# Shaping a nanobody against a DUF600 family protein

The target is a DUF600 family protein from Eubacteriales, possibly a single domain of it. The binding site spans a helix bearing aromatic, polar and acidic side chains, neighboring strands, and nearby loops.

Target sequence: MNLDFQDIFNELLNILPSGWENAIFMAEYTSGSYSMRCYSKESNNNYINVMKMKGISKPQVIKTYKALNDIFQKERMELVESSWYAITLKFDKNGKFSSDFDYNSHEENVLEYLEQWEQKNVL

Starting nanobody: EVKLVESGGGLVQPGGSLRLSCAASGSTVSDNAMGWYRQTPGKQRDLVADILILGFTAYGDSVKGRFTISRDNTKNTVYLQMNSLKPEDTAVYYCYGRKSGGPRYWGQGTQVTVSS

Residues are numbered sequentially along each chain, not by an antibody scheme. All structures and binding effects here are computed predictions, not experimental results.

Every mutation is in the nanobody, whose binding loops are CDR1, CDR2 and CDR3. Each design is made from, and compared with, the baseline: the best design so far, initially the starting nanobody.

## Design 1

What happens on mutating Ala58 to Met in CDR2 and Gly101 to Leu in CDR3?

Predicted affinity falls sharply. In the baseline, Ala58 rests on target Phe97, and the backbone of Gly101 hydrogen-bonds to target Asp7. Both mutations add bulk, but the variant has no reliable pose to show whether either crowds the interface. The baseline stays.

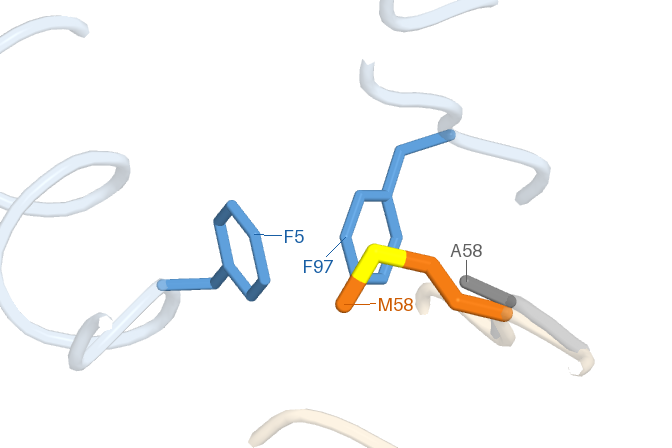
Ala58 to Met near target Phe5 and Phe97, with the old side chain gray, the new one orange and target residues blue. The close-ups each come from a single predicted structure, whose polar contacts are dashed; the text goes by what most predictions agree on, which may be fewer bonds.

## Design 2

How does the nanobody respond to Leu54 to Pro in CDR2?

It is predicted to bind worse, so leucine stays. Leu54 lies against target Phe9, while the proline variant's placement is uncertain. Proline has less reach and restricts the backbone, and either property could disturb this hydrophobic contact.

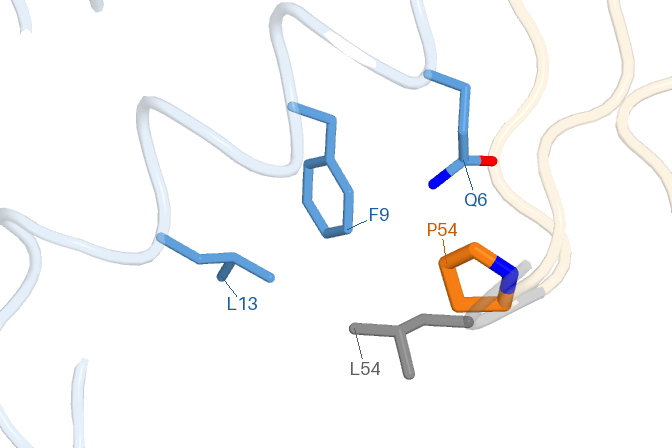
Leu54 to Pro, with target Gln6, Phe9 and Leu13.

## Design 3

What about Leu54 to Met and Phe56 to Pro in CDR2, with Arg104 to His in CDR3?

The combination is expected to reduce affinity greatly and is dropped. Leu54 touches target Phe9, and Phe56 nestles among target Phe9, Trp20, Phe91 and Gly95 through Phe97. Arg104 hydrogen-bonds to target Asn2 and the Leu3 backbone and forms a salt bridge with Asp4. No dependable complex emerges. Losing the aromatic ring is a plausible cause, though it is not isolated here.

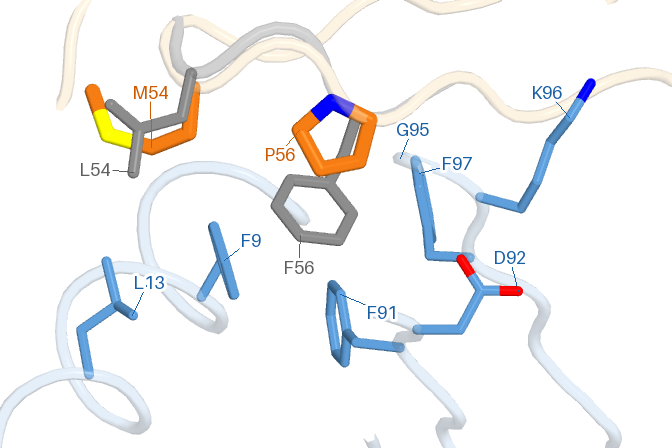
Phe56 to Pro and Leu54 to Met, near target Phe9, Phe91 and Phe97.

## Design 4

Within CDR2, what comes of pairing Asp50 to Leu with Leu52 to Thr?

This is expected to be a much weaker binder, and neither mutation is kept. Asp50 sits against target Phe97, while Leu52 contacts target Phe5, Gln6, Phe9 and Phe97. The new contacts are uncertain, but the smaller, more polar threonine may fill that aromatic patch poorly.

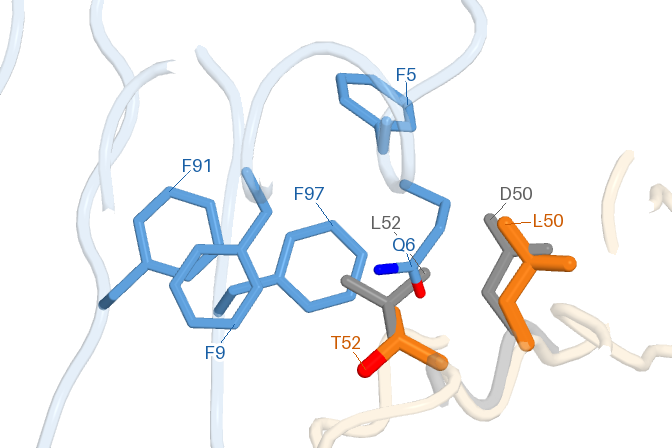
Leu52 to Thr and Asp50 to Leu, facing target Phe5, Gln6, Phe9 and Phe97.

## Design 5

How do Asp50 to Val and Arg104 to Gln fare together?

Predicted affinity drops steeply, leaving the baseline unchanged. Valine replaces an acid beside target Phe97, and neutral glutamine cannot reproduce arginine's salt bridge to target Asp4. Without a trustworthy pose, the loss cannot be assigned to either mutation.

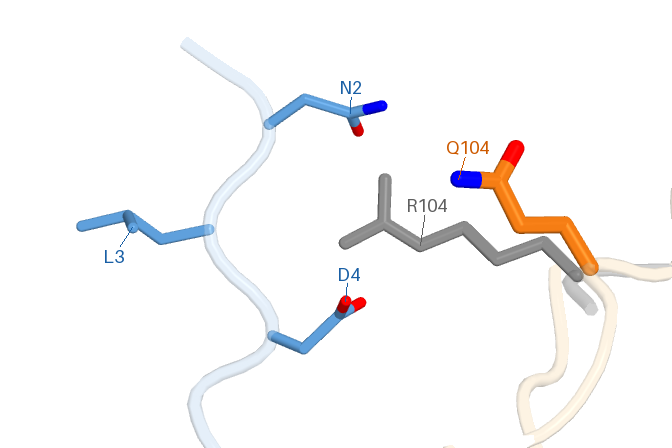
Arg104 to Gln beside target Asn2, Leu3 and Asp4.

## Design 6

What follows from Asp50 to Tyr together with Gly101 to Leu?

The design is predicted to bind better and becomes the baseline. Where Asp50 touches only target Phe97, Tyr50 also reaches target Phe5. Leu101 retains the backbone hydrogen bond to target Asp7. An aromatic ring probably suits these phenylalanines better than a carboxylate does, although this comparison cannot separate the two mutations.

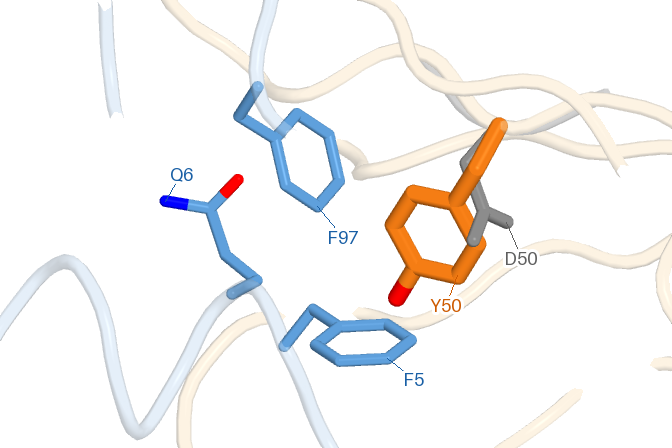
Asp50 to Tyr, with target Phe5, Gln6 and Phe97.

## Design 7

Does Ser100 to Asp in CDR3 help or hurt?

It is expected to reduce affinity severely, so serine remains. Ser100 hydrogen-bonds to target Asn10, whereas the variant cannot be placed with confidence. Aspartate lacks serine's hydrogen-bond donor and may also be repelled by nearby target Asp7.

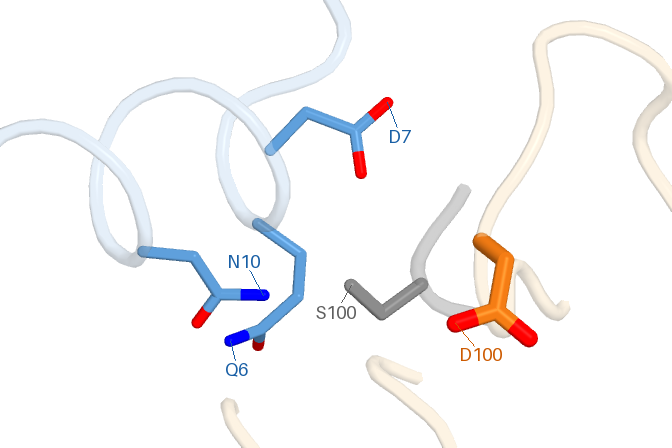
Ser100 to Asp near target Gln6, Asp7 and Asn10.

## Design 8

What does Ala58 to Met do alone on the current baseline?

Predicted affinity rises, and Met58 is carried forward. The longer, flexible side chain keeps alanine's contact with target Phe97 and extends to target Phe5 and Ser98.

This sequence differs from design 1 only in having Tyr50 instead of Asp50. Tyrosine therefore makes the difference between them, and mutations rejected in one setting can be useful in another.

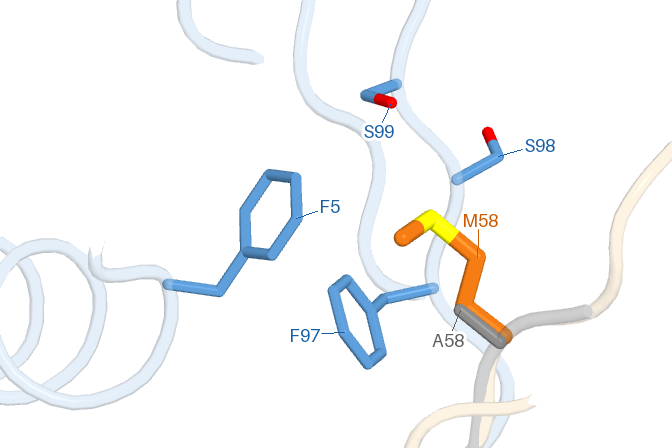
Ala58 to Met, with target Phe5, Phe97, Ser98 and Ser99.

## Design 9

At the same position, what is the effect of Met58 to Arg?

The nanobody is predicted to bind far worse, and methionine stays. No reliable pose shows where arginine goes. It has the length to reach target Phe5, Phe97 and Ser98 as methionine does, but burying its charge there is probably costly.

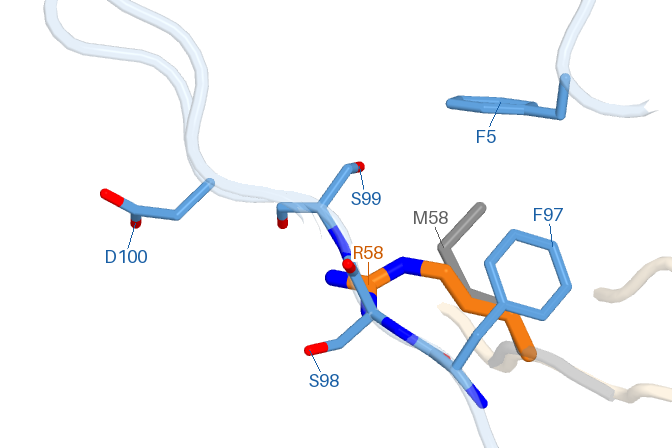
Met58 to Arg near target Phe5 and Phe97 through Asp100.

## Design 10

How does Tyr96 to Trp, at the start of CDR3, turn out?

Predicted affinity falls a long way, and the mutation is discarded. The nanobody's Tyr96 only grazes target Asp4, and the tryptophan variant has no clear placement. So slight a contact does not explain the loss.

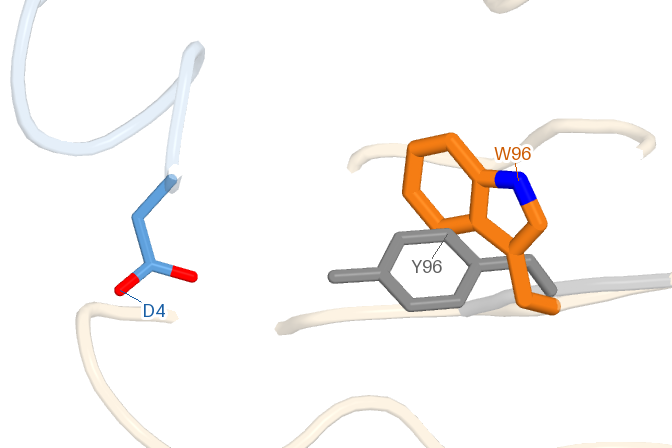
Tyr96 to Trp beside target Asp4.

## Design 11

What results from combining Leu52 to Glu in CDR2 with Arg98 to His and Ser100 to Glu in CDR3?

A far weaker binder is expected, so the baseline holds. Leu52 normally fits among the target's phenylalanines, Arg98 forms salt bridges with target Asp4 and Asp7, and Ser100 hydrogen-bonds to target Asp7 and Asn10. The new arrangement is unresolved, but added acids seem ill suited to both the hydrophobic patch and the acidic one.

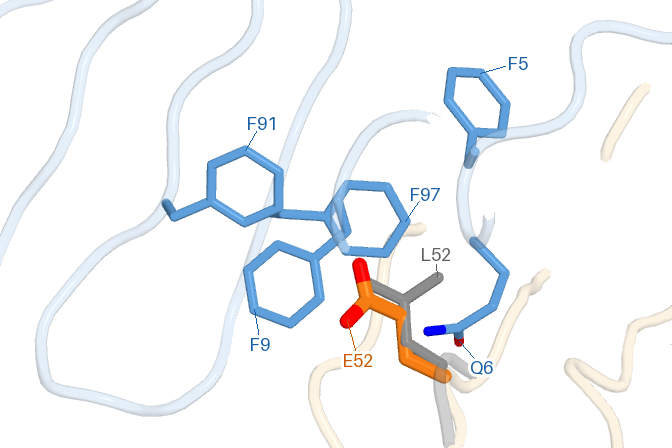
Leu52 to Glu among target Phe5, Gln6, Phe9, Phe91 and Phe97.

## Design 12

And what does Arg98 to His do by itself?

It is expected to enhance affinity, giving a new baseline. His98 gives up the salt bridges to target Asp4 and Asp7 and instead rests against Asp4, while the nanobody's Tyr96 gains a hydrogen bond to target Asn2. Exposed salt bridges compete with water, so a compact fit may be worth more here. The loss in design 11 likely involves one or both glutamates.

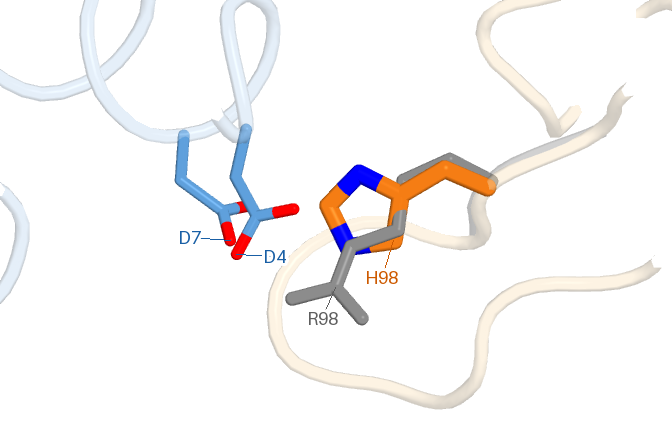
Arg98 to His, with target Asp4 and Asp7.

## Design 13

Which way does Leu101 to Asp move the prediction?

The design is predicted to bind worse and is set aside. Both residues hydrogen-bond to target Asp7 through the backbone. However, leucine also leans against Asp7, whereas aspartate brings a negative charge close to it, making repulsion the likely cause.

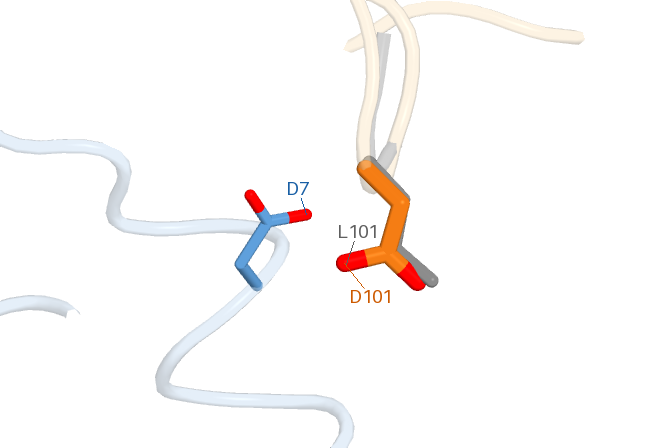
Leu101 to Asp next to target Asp7.

## Design 14

What if CDR3 takes His98 to Lys, Leu101 to Asn and Arg104 to His at once?

Predicted affinity rises, and all three enter the baseline. Lys98 stays against target Asp4 and adds a salt bridge to target Asp7. Asn101 loses leucine's packing but keeps the backbone bond to Asp7. His104 hydrogen-bonds to target Asp4, replacing arginine's salt bridge there and its contacts with target Asn2.

Hydrogen bonds from Tyr96 to target Asn2 and from Ser100 to target Asp7 also disappear. The exchange is favorable overall, but no single mutation can take the credit.

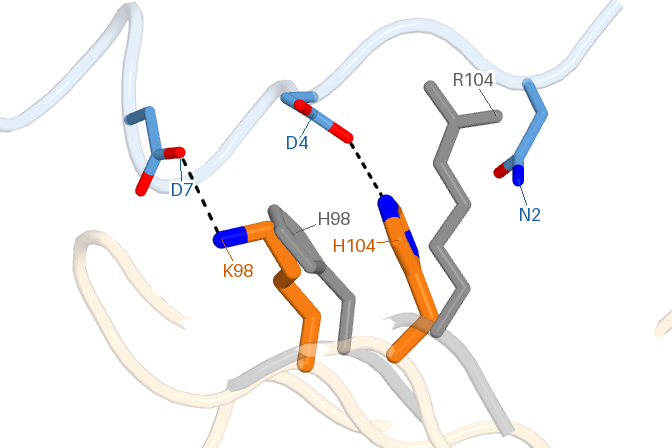
Arg104 to His and His98 to Lys, with target Asn2, Asp4 and Asp7.

## Design 15

Where do Tyr50 to Phe, Leu54 to Ser and Tyr96 to Asn lead?

They are expected to reduce affinity and are not retained. Phe50 keeps target Phe5 and Phe97 and adds Gln6, but Ser54 loses target Phe9. Asn96 brushes target Gln6 instead of Asn2 and Asp4.

The nanobody also shifts. Its framework Tyr37 now hydrogen-bonds to target Gln6, and its Leu47 meets target Phe5 and Phe97. Meanwhile, its Leu52 leaves those rings and its Ile53 loses a backbone hydrogen bond to target Gln6. The new contacts apparently do not repay the CDR2 losses.

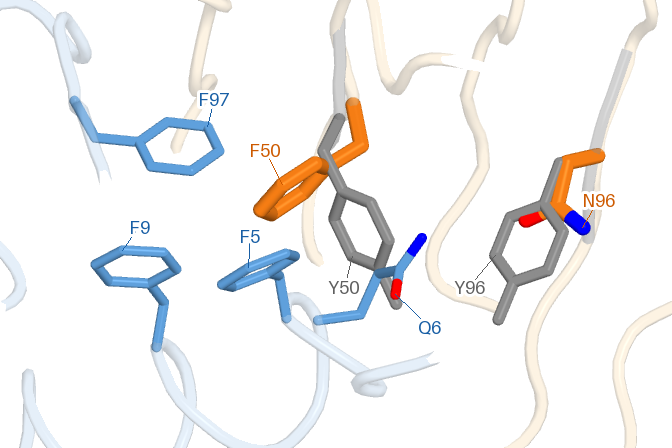
Tyr50 to Phe and Tyr96 to Asn, overlaid in the new pose beside target Phe5, Gln6, Phe9 and Phe97.

## Design 16

What is the result of Phe56 to Lys?

The variant is predicted to bind much worse, so phenylalanine stays. Phe56 occupies the hollow lined by target Phe9, Trp20, Phe91 and Phe97, and with lysine no convincing pose appears. A flexible, charged chain is probably a poor substitute for a flat hydrophobic ring, in keeping with design 3.

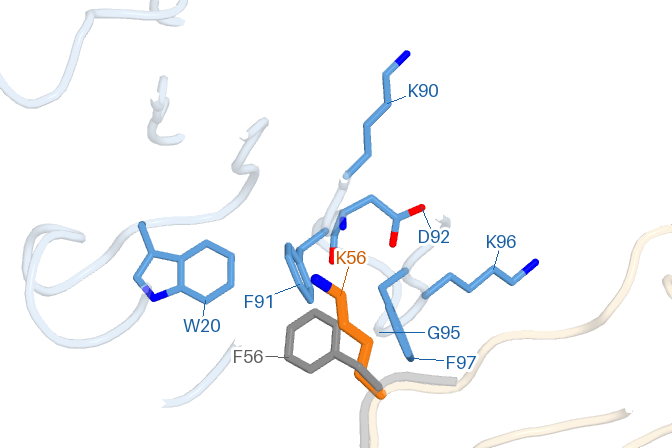
Phe56 to Lys near target Trp20, Phe91, Lys96 and Phe97.

## Design 17

How do Ile53 to Val and Gly55 to Leu in CDR2 work with Tyr96 to Thr?

Predicted affinity falls heavily, and the baseline stands. Val53 preserves the packing and backbone hydrogen bond with target Gln6, and Leu55, like glycine, only skims target Gly95. Thr96 loses tyrosine's faint contacts with target Asn2 and Asp4, while the unchanged Leu54 comes away from target Phe9. These modest changes hardly explain the loss, though replacing glycine or tyrosine may alter loop shape.

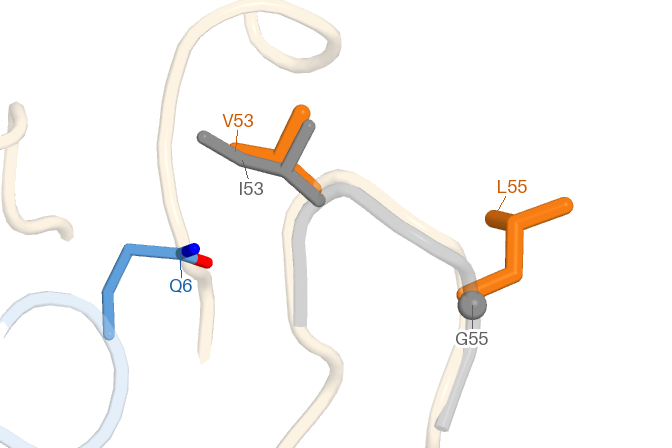
Ile53 to Val and Gly55 to Leu, with target Gln6.

## Design 18

In CDR1, what does Ala33 to His bring?

It is expected to make a much weaker binder and is rejected. Ala33 sits against target Gln6. The variant's pose is uncertain, but a space that suits a methyl group may be too tight for a ring.

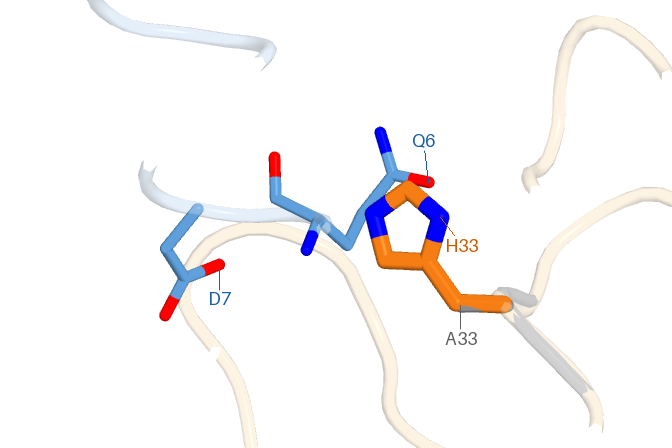
Ala33 to His near target Gln6 and Asp7.

## What the target wants from a binder

Design 14 is the best overall. It has a confidently modelled interface and is predicted to bind far better than the starting nanobody. It carries Asp50 to Tyr, Ala58 to Met, Arg98 to Lys, Gly101 to Asn and Arg104 to His.

Final nanobody: EVKLVESGGGLVQPGGSLRLSCAASGSTVSDNAMGWYRQTPGKQRDLVAYILILGFTMYGDSVKGRFTISRDNTKNTVYLQMNSLKPEDTAVYYCYGKKSNGPHYWGQGTQVTVSS

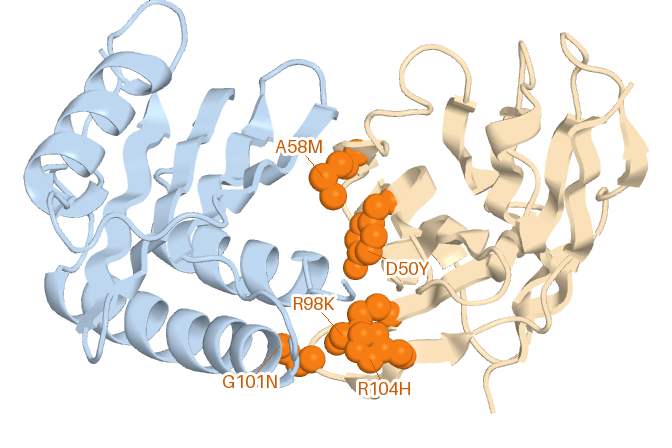
The final complex, with the target pale blue, the nanobody pale orange and side chains that differ from the start as orange spheres.

The predictions favor a hydrophobic CDR2 over the target's aromatic patch. The nanobody's Tyr50 and Met58 cover target Phe5 and Phe97, its Leu52 and Leu54 meet target Phe9, and its Phe56 reaches target Trp20 and Phe91. Backbone hydrogen bonds join Ile53 to target Gln6 and Thr57 to target Gly95 and Phe97, while small Ala33 fits beside target Gln6.

Opposite the acidic patch, they favor positive or neutral polar CDR3 residues: Lys98 and Asn101 at target Asp7, His104 at target Asp4, and Ser100 at target Asn10.

They disfavor acids at nanobody positions 100 and 101, positive charges at 56 and 58, proline at 54, and histidine's bulk at 33. Every design replacing Tyr96 is also predicted to bind worse, so a residue with little target contact is not necessarily free to change.